# Side-chain swaps in a minibinder for replication factor A protein 3

How do you cover a greasy patch of protein surface when charged groups sit all around it? This site on replication factor A protein 3, from Pucciniomycotina, presents leucines along a helix and an isoleucine and a phenylalanine in the following loop, with arginine, lysine and aspartate nearby. A binder has to fit the nonpolar shapes while leaving the charges with either water or a partner.

Target sequence: MERPTPRVNSARLQDHIGKTVRLIGKVISLEGESALLETSDSGQVTVKLSRTSNFADVYVEVIGRVSEDLSITELASINMGDKIDMDLVEKTVELTHRHPDIFPSSE

Starting minibinder, 69 residues: QEEEELQRIFNLMKEYSKKLGLDPEFFEELYELFKSGNKPFKSTFLEAYKNMRKLIKKKGISPDDFDFV

Predicted structure:
């Protein structure tokens, strides 16, 4: 397992510029070397796909670096199927940030 | 047997939550992640377990016979 990588939603991206984060999203579109994801807080995020990217499912988890334009440059991704409760994803994001002693950030 | 092991982990996390002074509502939220069965929520649950174990050890709180070798 990689070192603790914080889970984020779209609202938390600006606080993590330059850092590696973990985000689950619903794939809205794939265009060339980028993907548009809908986040758990109903935002949108652009993911700059890696050469080895394989977004094949409705939901994906992306591990990547947040850029100043709030896009994420993909380092890894995991296909998550088509049965993800995004309200539960949002609750999970907020739970982990409320308990930093249990869920440390990757600072 | 895997279900049995996960239930043991859940029961251990219950004890760890008490020893760490965490809110009972936190434990209930962790159980929802465990119950979901989906990989990202299960991994978040297991991450919590791993880190709570480390915190228990770091604080010098002696587990009964569950100091895992």
């Amino acid at each position: 397992m990689e070192r603790p990588t914080p889970r984020v939603n779209s609202a938390r991206l600006q606080d993590h510029i330059g850092k590696t984060v973990r985000l689950i999203g619903k794939v809205i579109s794939l265009e060339g070397e980028s993907a548009l994801l809908e986040t758990s807080d109903s935002g949108q995020v652009t993911v700059k796909l890696s050469r080895t990217s394989n977004f094949a499912d409705v939901y994906v988890e992306v591990i990547g670096r947040v850029s100043e334009d709030l896009s994420i440059t993909e380092l890894a991704s995991i296909n998550m199927g088509d049965k993800i409760d995004m309200d539960l994803v949002e609750k999970t994001v907020e739970l982990t940030h409320r308990h930093p002693d249990i869920f440390p950030s990757s600072e | 047997q895997e279900e049995e092991e996960l239930q043991r982990i859940f029961n251990l996390m219950k004890e760890y939550s008490k020893k760490l002074g965490l809110d009972p509502e936190f434990f209930e939220e962790l159980y929802e992640l465990f119950k979901s069965g989906n990989k990202p929520f299960k991994s978040t649950f297991l991450e919590a377990y791993k880190n709570m174990r480390k915190l228990i050890k770091k604080k010098g709180i002696s587990p009964d016979d569950f100091d895992f070798v």

All structures and outcomes here come from computation, not from measurement. Each design makes one or more swaps in the baseline, the best binder so far, and is compared with it. Swaps carry forward only when a design becomes the new baseline.

## Design 1: T44Y

Binder T44, in helix 3, rests against target T92 and F103. Swapping it for tyrosine is computed to be unfavorable. No reliable bound arrangement emerges, perhaps because the ring is too large for the space threonine occupies.

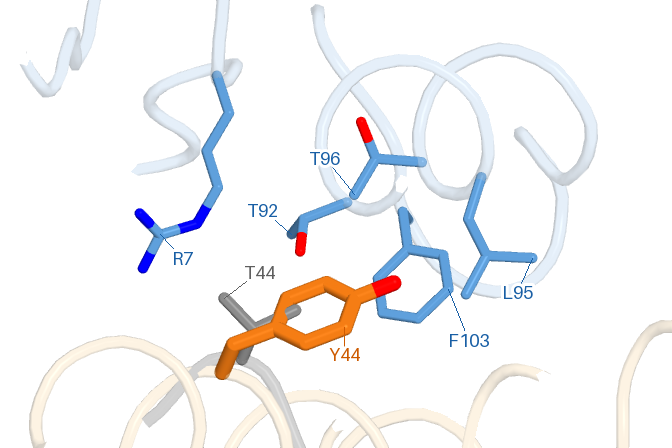
T44Y, with the old side chain in gray, the new one in orange, and target R7, T92, L95, T96 and F103 in blue. Only one of the repeated predictions is pictured each time, with dashes for its possible hydrogen bonds; the text follows the consensus of the predictions, so the two can differ.

## Design 2: F41I

Isoleucine replaces F41, a helix 3 residue that contacts target L88 and V89. The design ranks lower. Its placement on the target is uncertain, and a plausible reason is that a shorter, branched side chain cannot cover the patch as the ring does.

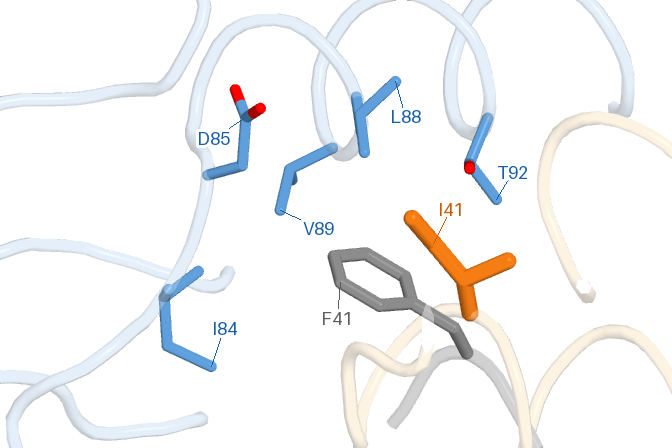
F41I beside target I84, L88, V89 and T92.

## Design 3: F26Q, N38Y, A48I, L55V

In helix 2, F26 nestles among target L95, H99, I102 and F103. Binder A48 also meets target F103, while N38 grazes target K83 and I84, and L55 grazes target D101 and I102.

Predicted affinity decreases sharply, and no convincing complex forms in the model. Putting polar glutamine in a mostly nonpolar pocket is a likely cost, though the other swaps may contribute.

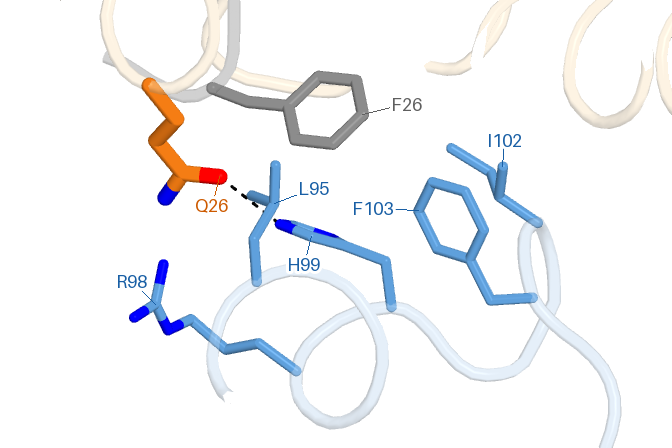
F26Q among target L95, H99, I102 and F103.

## Design 4: K50N

K50, in helix 3, has no consistent contact with the target and here becomes asparagine. The calculation favors the swap, making this the new baseline. N50 has no lasting partner either, so its contacts do not explain the gain.

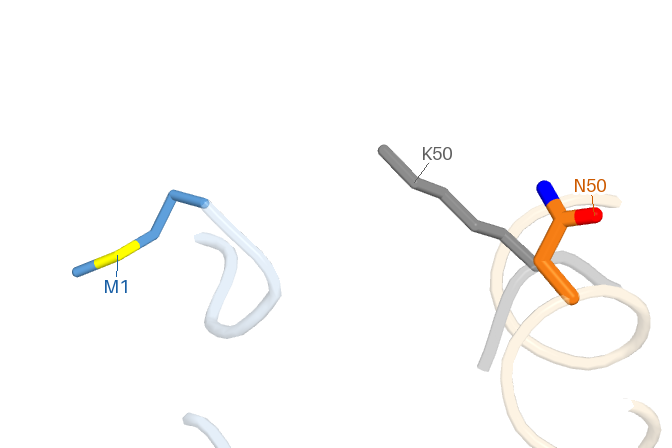
K50N with target M1.

## Design 5: L22I, F26Q, F41H, L55I

These swaps change loop residue L22, which lies against target I102, and L55, which brushes it. They also replace F26 in its pocket beside target L95 and F41 on target L88 and V89.

The design ranks far lower, with no dependable binding mode. Making both phenylalanines more polar probably weakens the hydrophobic contact, but neither swap is isolated.

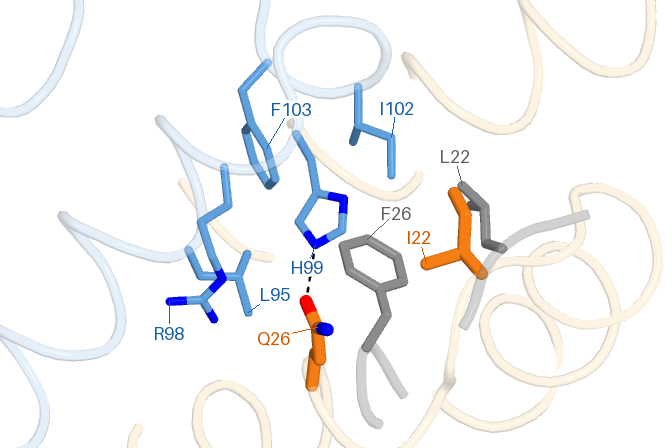
F26Q and L22I near target L95, H99, I102 and F103.

## Design 6: L55I

In helix 3, L55 only skims target D101 and I102. Exchanging it for its isomer is strongly disfavored by the calculation.

I55 skims the same residues. Elsewhere, binder E47 gains a salt bridge to target R22, while binder E32 loses one to target K91. The interface may shift, but the local contacts do not explain so large a drop.

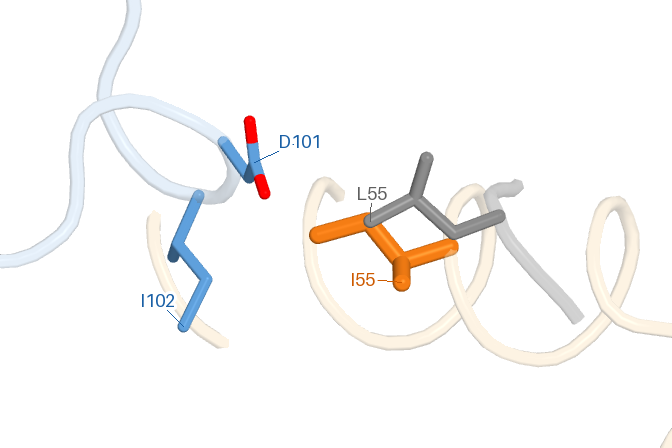
L55I next to target D101 and I102.

## Design 7: E29I

E29, in helix 2, leans on target L95 and forms a salt bridge with target R98. With isoleucine there, predicted affinity decreases.

I29 contacts target K91 and L95 but cannot pair with the arginine. Binder E32 also loses its salt bridge, and P40 and T44 lose contact with target I24 and T92, respectively. The added nonpolar contact seems too little to compensate.

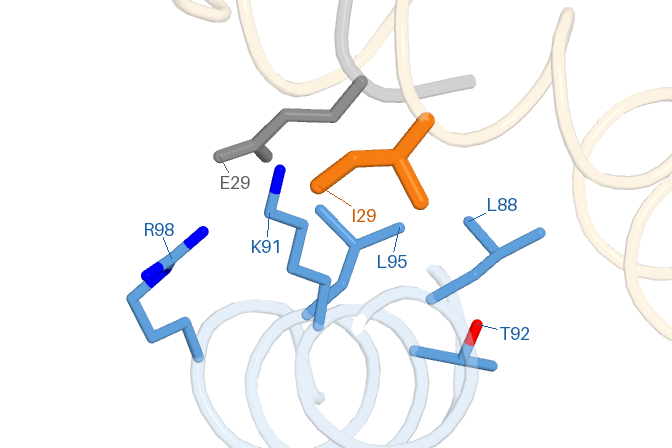
E29I facing target K91, L95 and R98.

## Design 8: N11R, P40V, T44V, F66L

In the baseline, P40 sits on target I24 and M80, and T44 hydrogen-bonds to target R7 while touching T92 and F103. Binder N11 and F66 make no regular target contact.

The combination is computed to be unfavorable. V40 keeps only target I24, and V44 keeps its neighbors without the hydrogen bond. Either loss could matter.

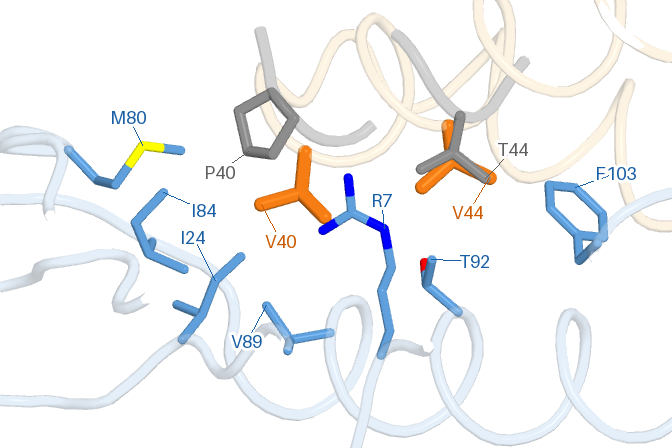
T44V and P40V with target R7, I24, M80, T92 and F103.

## Design 9: K42R

Arginine takes the place of K42, a helix 3 residue with no persistent target partner. This design ranks lower. R42 keeps the positive charge and likewise stays unengaged, leaving no contact to account for the result.

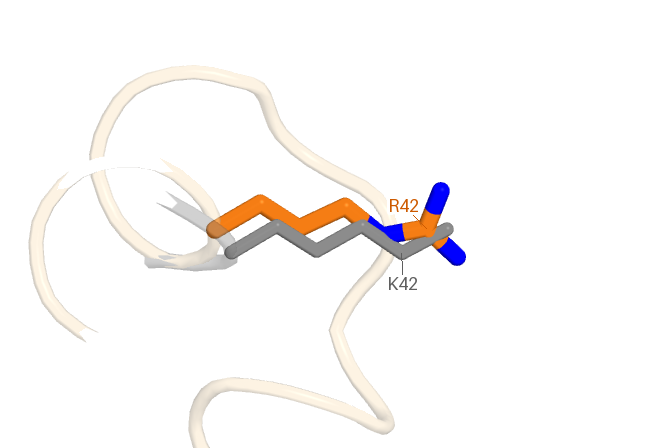
K42R, with no target residue close enough to draw.

## Design 10: F26Q, E29Q, E32D, F41L

Binder E29 and E32 pair with target R98 and K91, respectively. The F26 and F41 rings cover the nonpolar patches around target L95 and L88.

Swapping all four brings a large decrease in predicted affinity. The binder has no well-defined position, plausibly because charge pairing and aromatic packing are disturbed together.

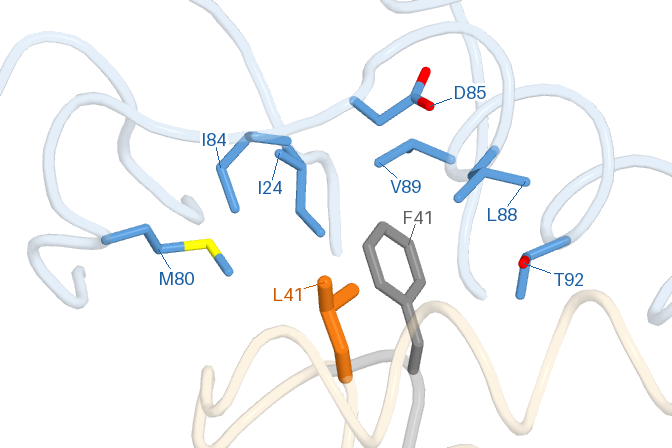
F41L near target I84, L88, V89 and T92.

## Design 11: E29N, F41A, A48G, M52F

Three side chains shrink: E29 beside target L95 and R98, F41 on target L88 and V89, and A48 on target F103. Binder M52, against target I102, becomes aromatic.

The calculation strongly disfavors this set and yields no trustworthy complex. Lost packing is a likely factor, and glycine may also loosen helix 3.

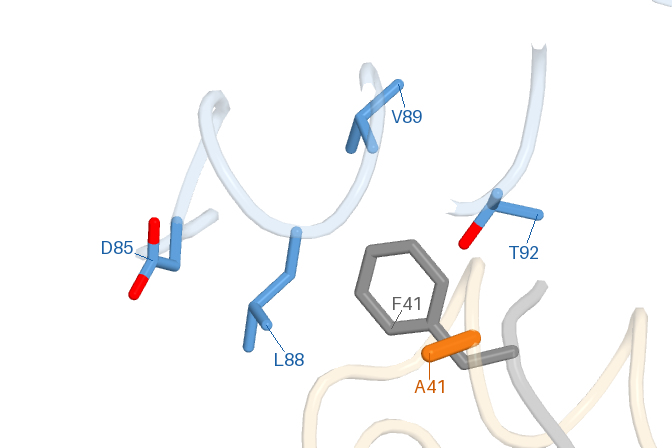
F41A opposite target D85, L88, V89 and T92.

## Design 12: P40V, T44V, N50K

Valines again replace P40, on target I24 and M80, and T44, on target R7, T92 and F103. Binder N50, which lacks a regular partner, reverts to lysine. The design ranks far lower.

V40 retains both neighbors, but V44 loses target F103 and the hydrogen bond. Binder K50 brushes target E2, K39 reaches target M80, and E32 loses its salt bridge. Undoing the favorable K50N probably adds to the cost.

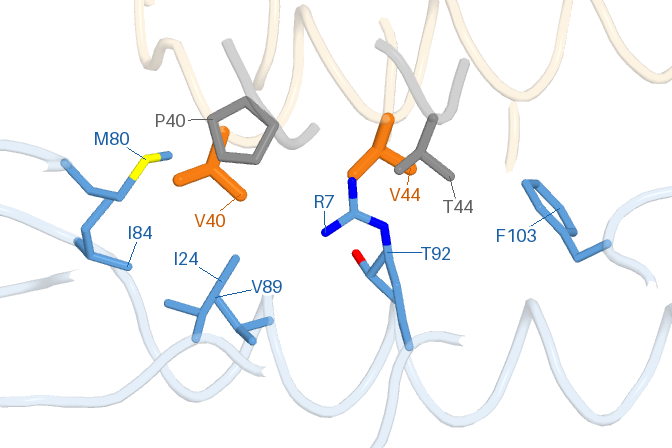
T44V and P40V alongside target R7, I24, M80, T92 and F103.

## Design 13: L30F, N38W, A48W

Aromatics replace L30, which lightly touches target L95; N38, which hydrogen-bonds to the target K83 backbone and contacts I84; and A48, which meets target F103.

The result is computed to be very unfavorable, and the binder cannot be placed reliably. Crowding is a reasonable guess, especially where tryptophan replaces alanine.

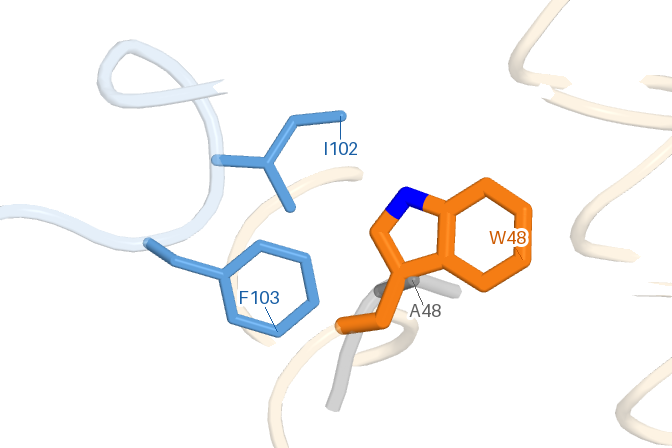
A48W beside target I102 and F103.

## Design 14: E47K

E47, in helix 3, lies against target P4 and F103. When lysine reverses its charge, predicted affinity decreases steeply. K47 holds neither contact, and repulsion from nearby target R22 may help keep it away.

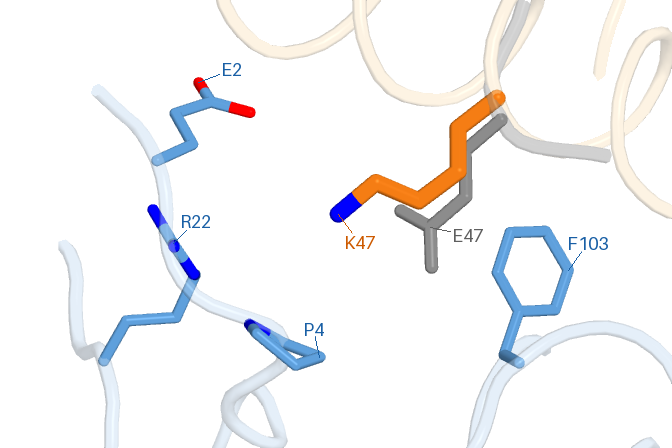
E47K with target E2, P4, R22 and F103.

## Design 15: L30I

In helix 2, L30 makes glancing contact with target L95. Isoleucine here is disfavored by the calculation. I30 sits more firmly on that leucine, but binder E32 loses its salt bridge to target K91, suggesting that a closer fit in one spot can disturb another.

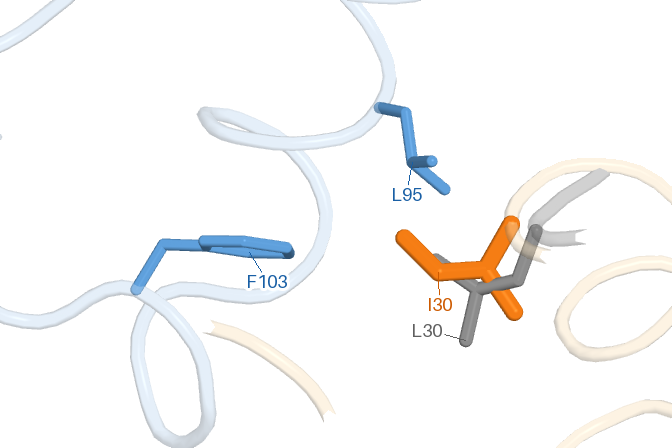
L30I near target L95 and F103.

## Design 16: P24D, E29I, T44V, K57I

Two swaps remove polar groups from the interface: E29 pairs with target R98, and T44 hydrogen-bonds to target R7. Binder P24 and K57 have no sustained target contact. The design ranks higher, and all four swaps join K50N in the baseline.

I29 lies on target K91 and L95, and V44 on target R7, T92 and F103. Binder E25 now pairs with target R98, and N51 reaches target M1. The replacement salt bridge may explain why E29I is tolerated here but not alone, although no single swap can take the credit.

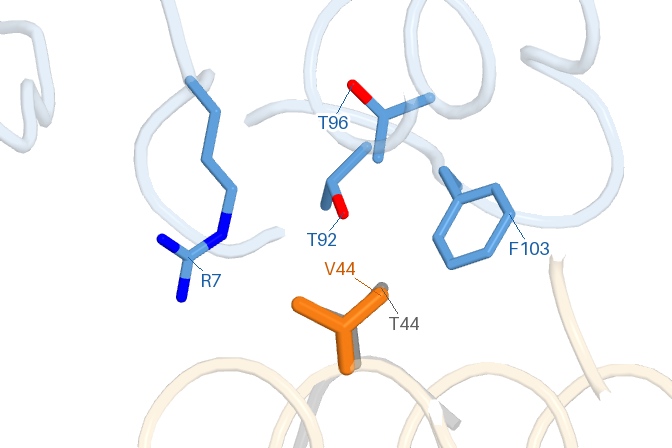
T44V among target R7, T92, T96 and F103.

## Design 17: F26Y, K39E, F41A

F26, now contacting target L95, H99 and I102, gains a hydroxyl. F41, on target L88 and V89, is trimmed to alanine, and K39, with no regular partner, reverses charge. Predicted affinity decreases greatly.

Y26 keeps only target L95, and neither A41 nor E39 engages. Binder I29 loses target K91, and E32 loses both target L88 and K91. New polar links from binder S43 and E47 to target R7 apparently cannot offset these losses.

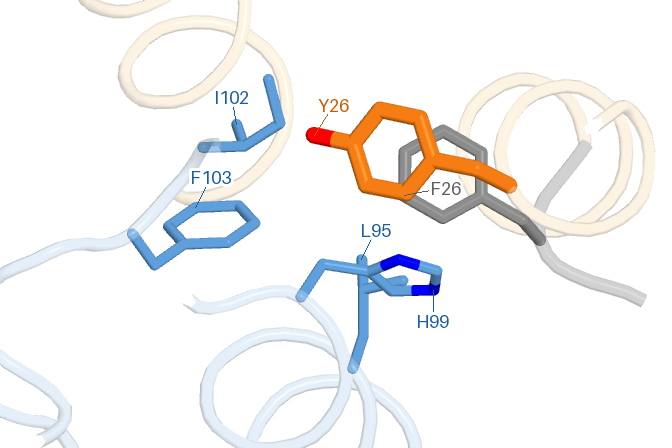
F26Y with target L95, H99, I102 and F103.

## Design 18: F26Y, E32M, E47D, N51Q

Along with F26 in its pocket, this design changes E32, on target L88 and K91, and E47, on target F103. It also lengthens N51, which touches target M1 and I102 and hydrogen-bonds to the latter's backbone. The set is strongly disfavored by the calculation.

Y26 keeps the pocket contacts this time. M32 touches target K91 without a salt bridge, D47 disengages, and Q51 contacts target I102 without the hydrogen bond. Side-chain length and charge probably both matter at these edges.

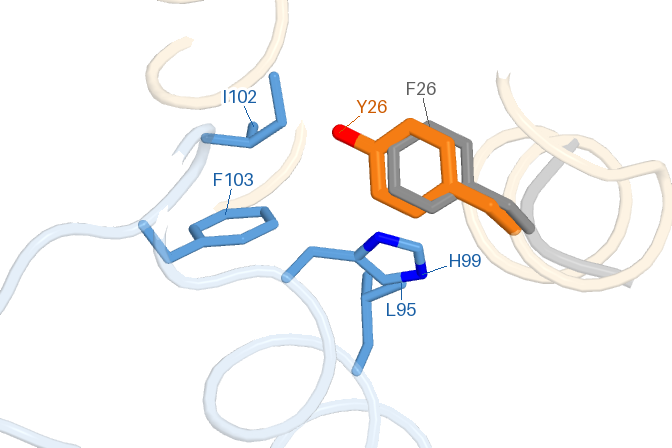
F26Y amid target L95, H99, I102 and F103.

## Design 19: F27L, S43E, L55I

F27 in helix 2 and S43 in helix 3 have no stable target contacts, while L55 now rests on target M1. Together the three swaps are computed to be favorable, and they enter the baseline.

L27 stays unengaged, E43 brushes target R7 and R22, and I55 skims target M1, D101 and I102. Binder N38 trades its backbone hydrogen bond with target K83 for contact with target I84. Attraction between E43 and the arginines may help, but that swap is not isolated. L55I alone ranks far lower on an earlier baseline, so its role here is unclear.

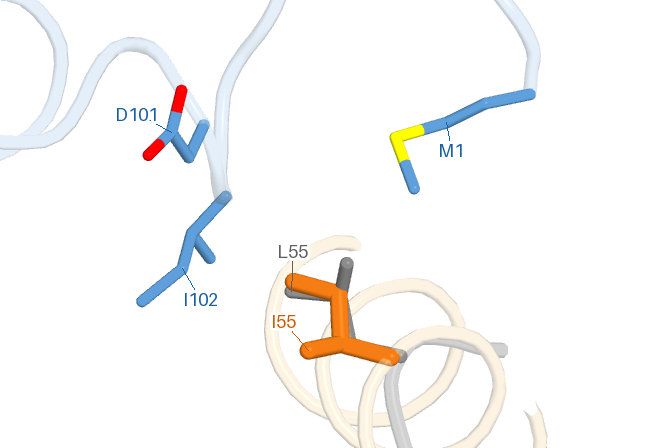
L55I near target M1, D101 and I102.

## The resulting binder

Design 19 is the overall best, ranking far higher than the start with a confidently predicted interface. It carries P24D, F27L, E29I, S43E, T44V, K50N, L55I and K57I.

Final sequence: QEEEELQRIFNLMKEYSKKLGLDDEFLEILYELFKSGNKPFKEVFLEAYNNMRKIIIKKGISPDDFDFV

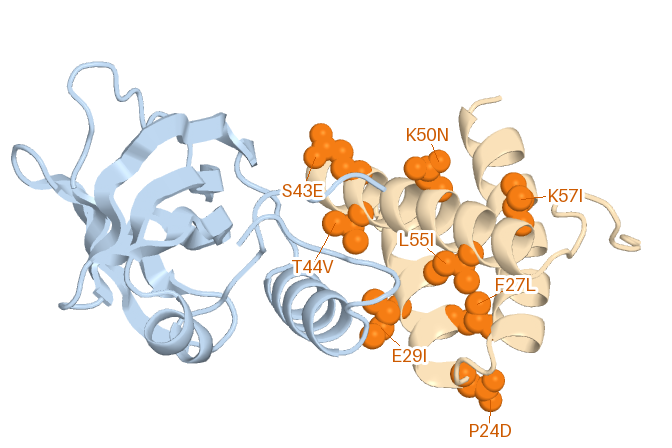
The whole final complex, with the target in pale blue, the binder in pale orange and side chains that differ from the start as orange spheres.

## What this target wants from a binder

The predictions favor a hydrophobic face built from helices 2 and 3. Binder F26 fits against target L95, H99 and I102, and binder F41 covers target L88 and V89. Every design replacing either ranks lower, though only F41 is tested alone. Around them, binder L22 and M52 meet target I102, L33 meets target L88, and P40 covers target I24 and M80. Near target F103, the favored side chains are small: threonine or valine at binder position 44 and alanine at 48.

At the rim, the calculations favor acids facing the target's basic residues. Binder E32 pairs with target K91, and either E29 or E25 pairs with target R98, with I29 appearing in favored designs only when E25 fills that role. The best design also keeps E47 against target F103 and N51 hydrogen-bonded to the target I102 backbone.

The predictions argue against bulky rings at binder positions 44 and 48, smaller or more polar replacements for F26 and F41, and lysine at 47, although the evidence at 48 comes from combined swaps. Even conservative swaps such as L30I and K42R can lower predicted affinity, so each is best judged within the whole interface.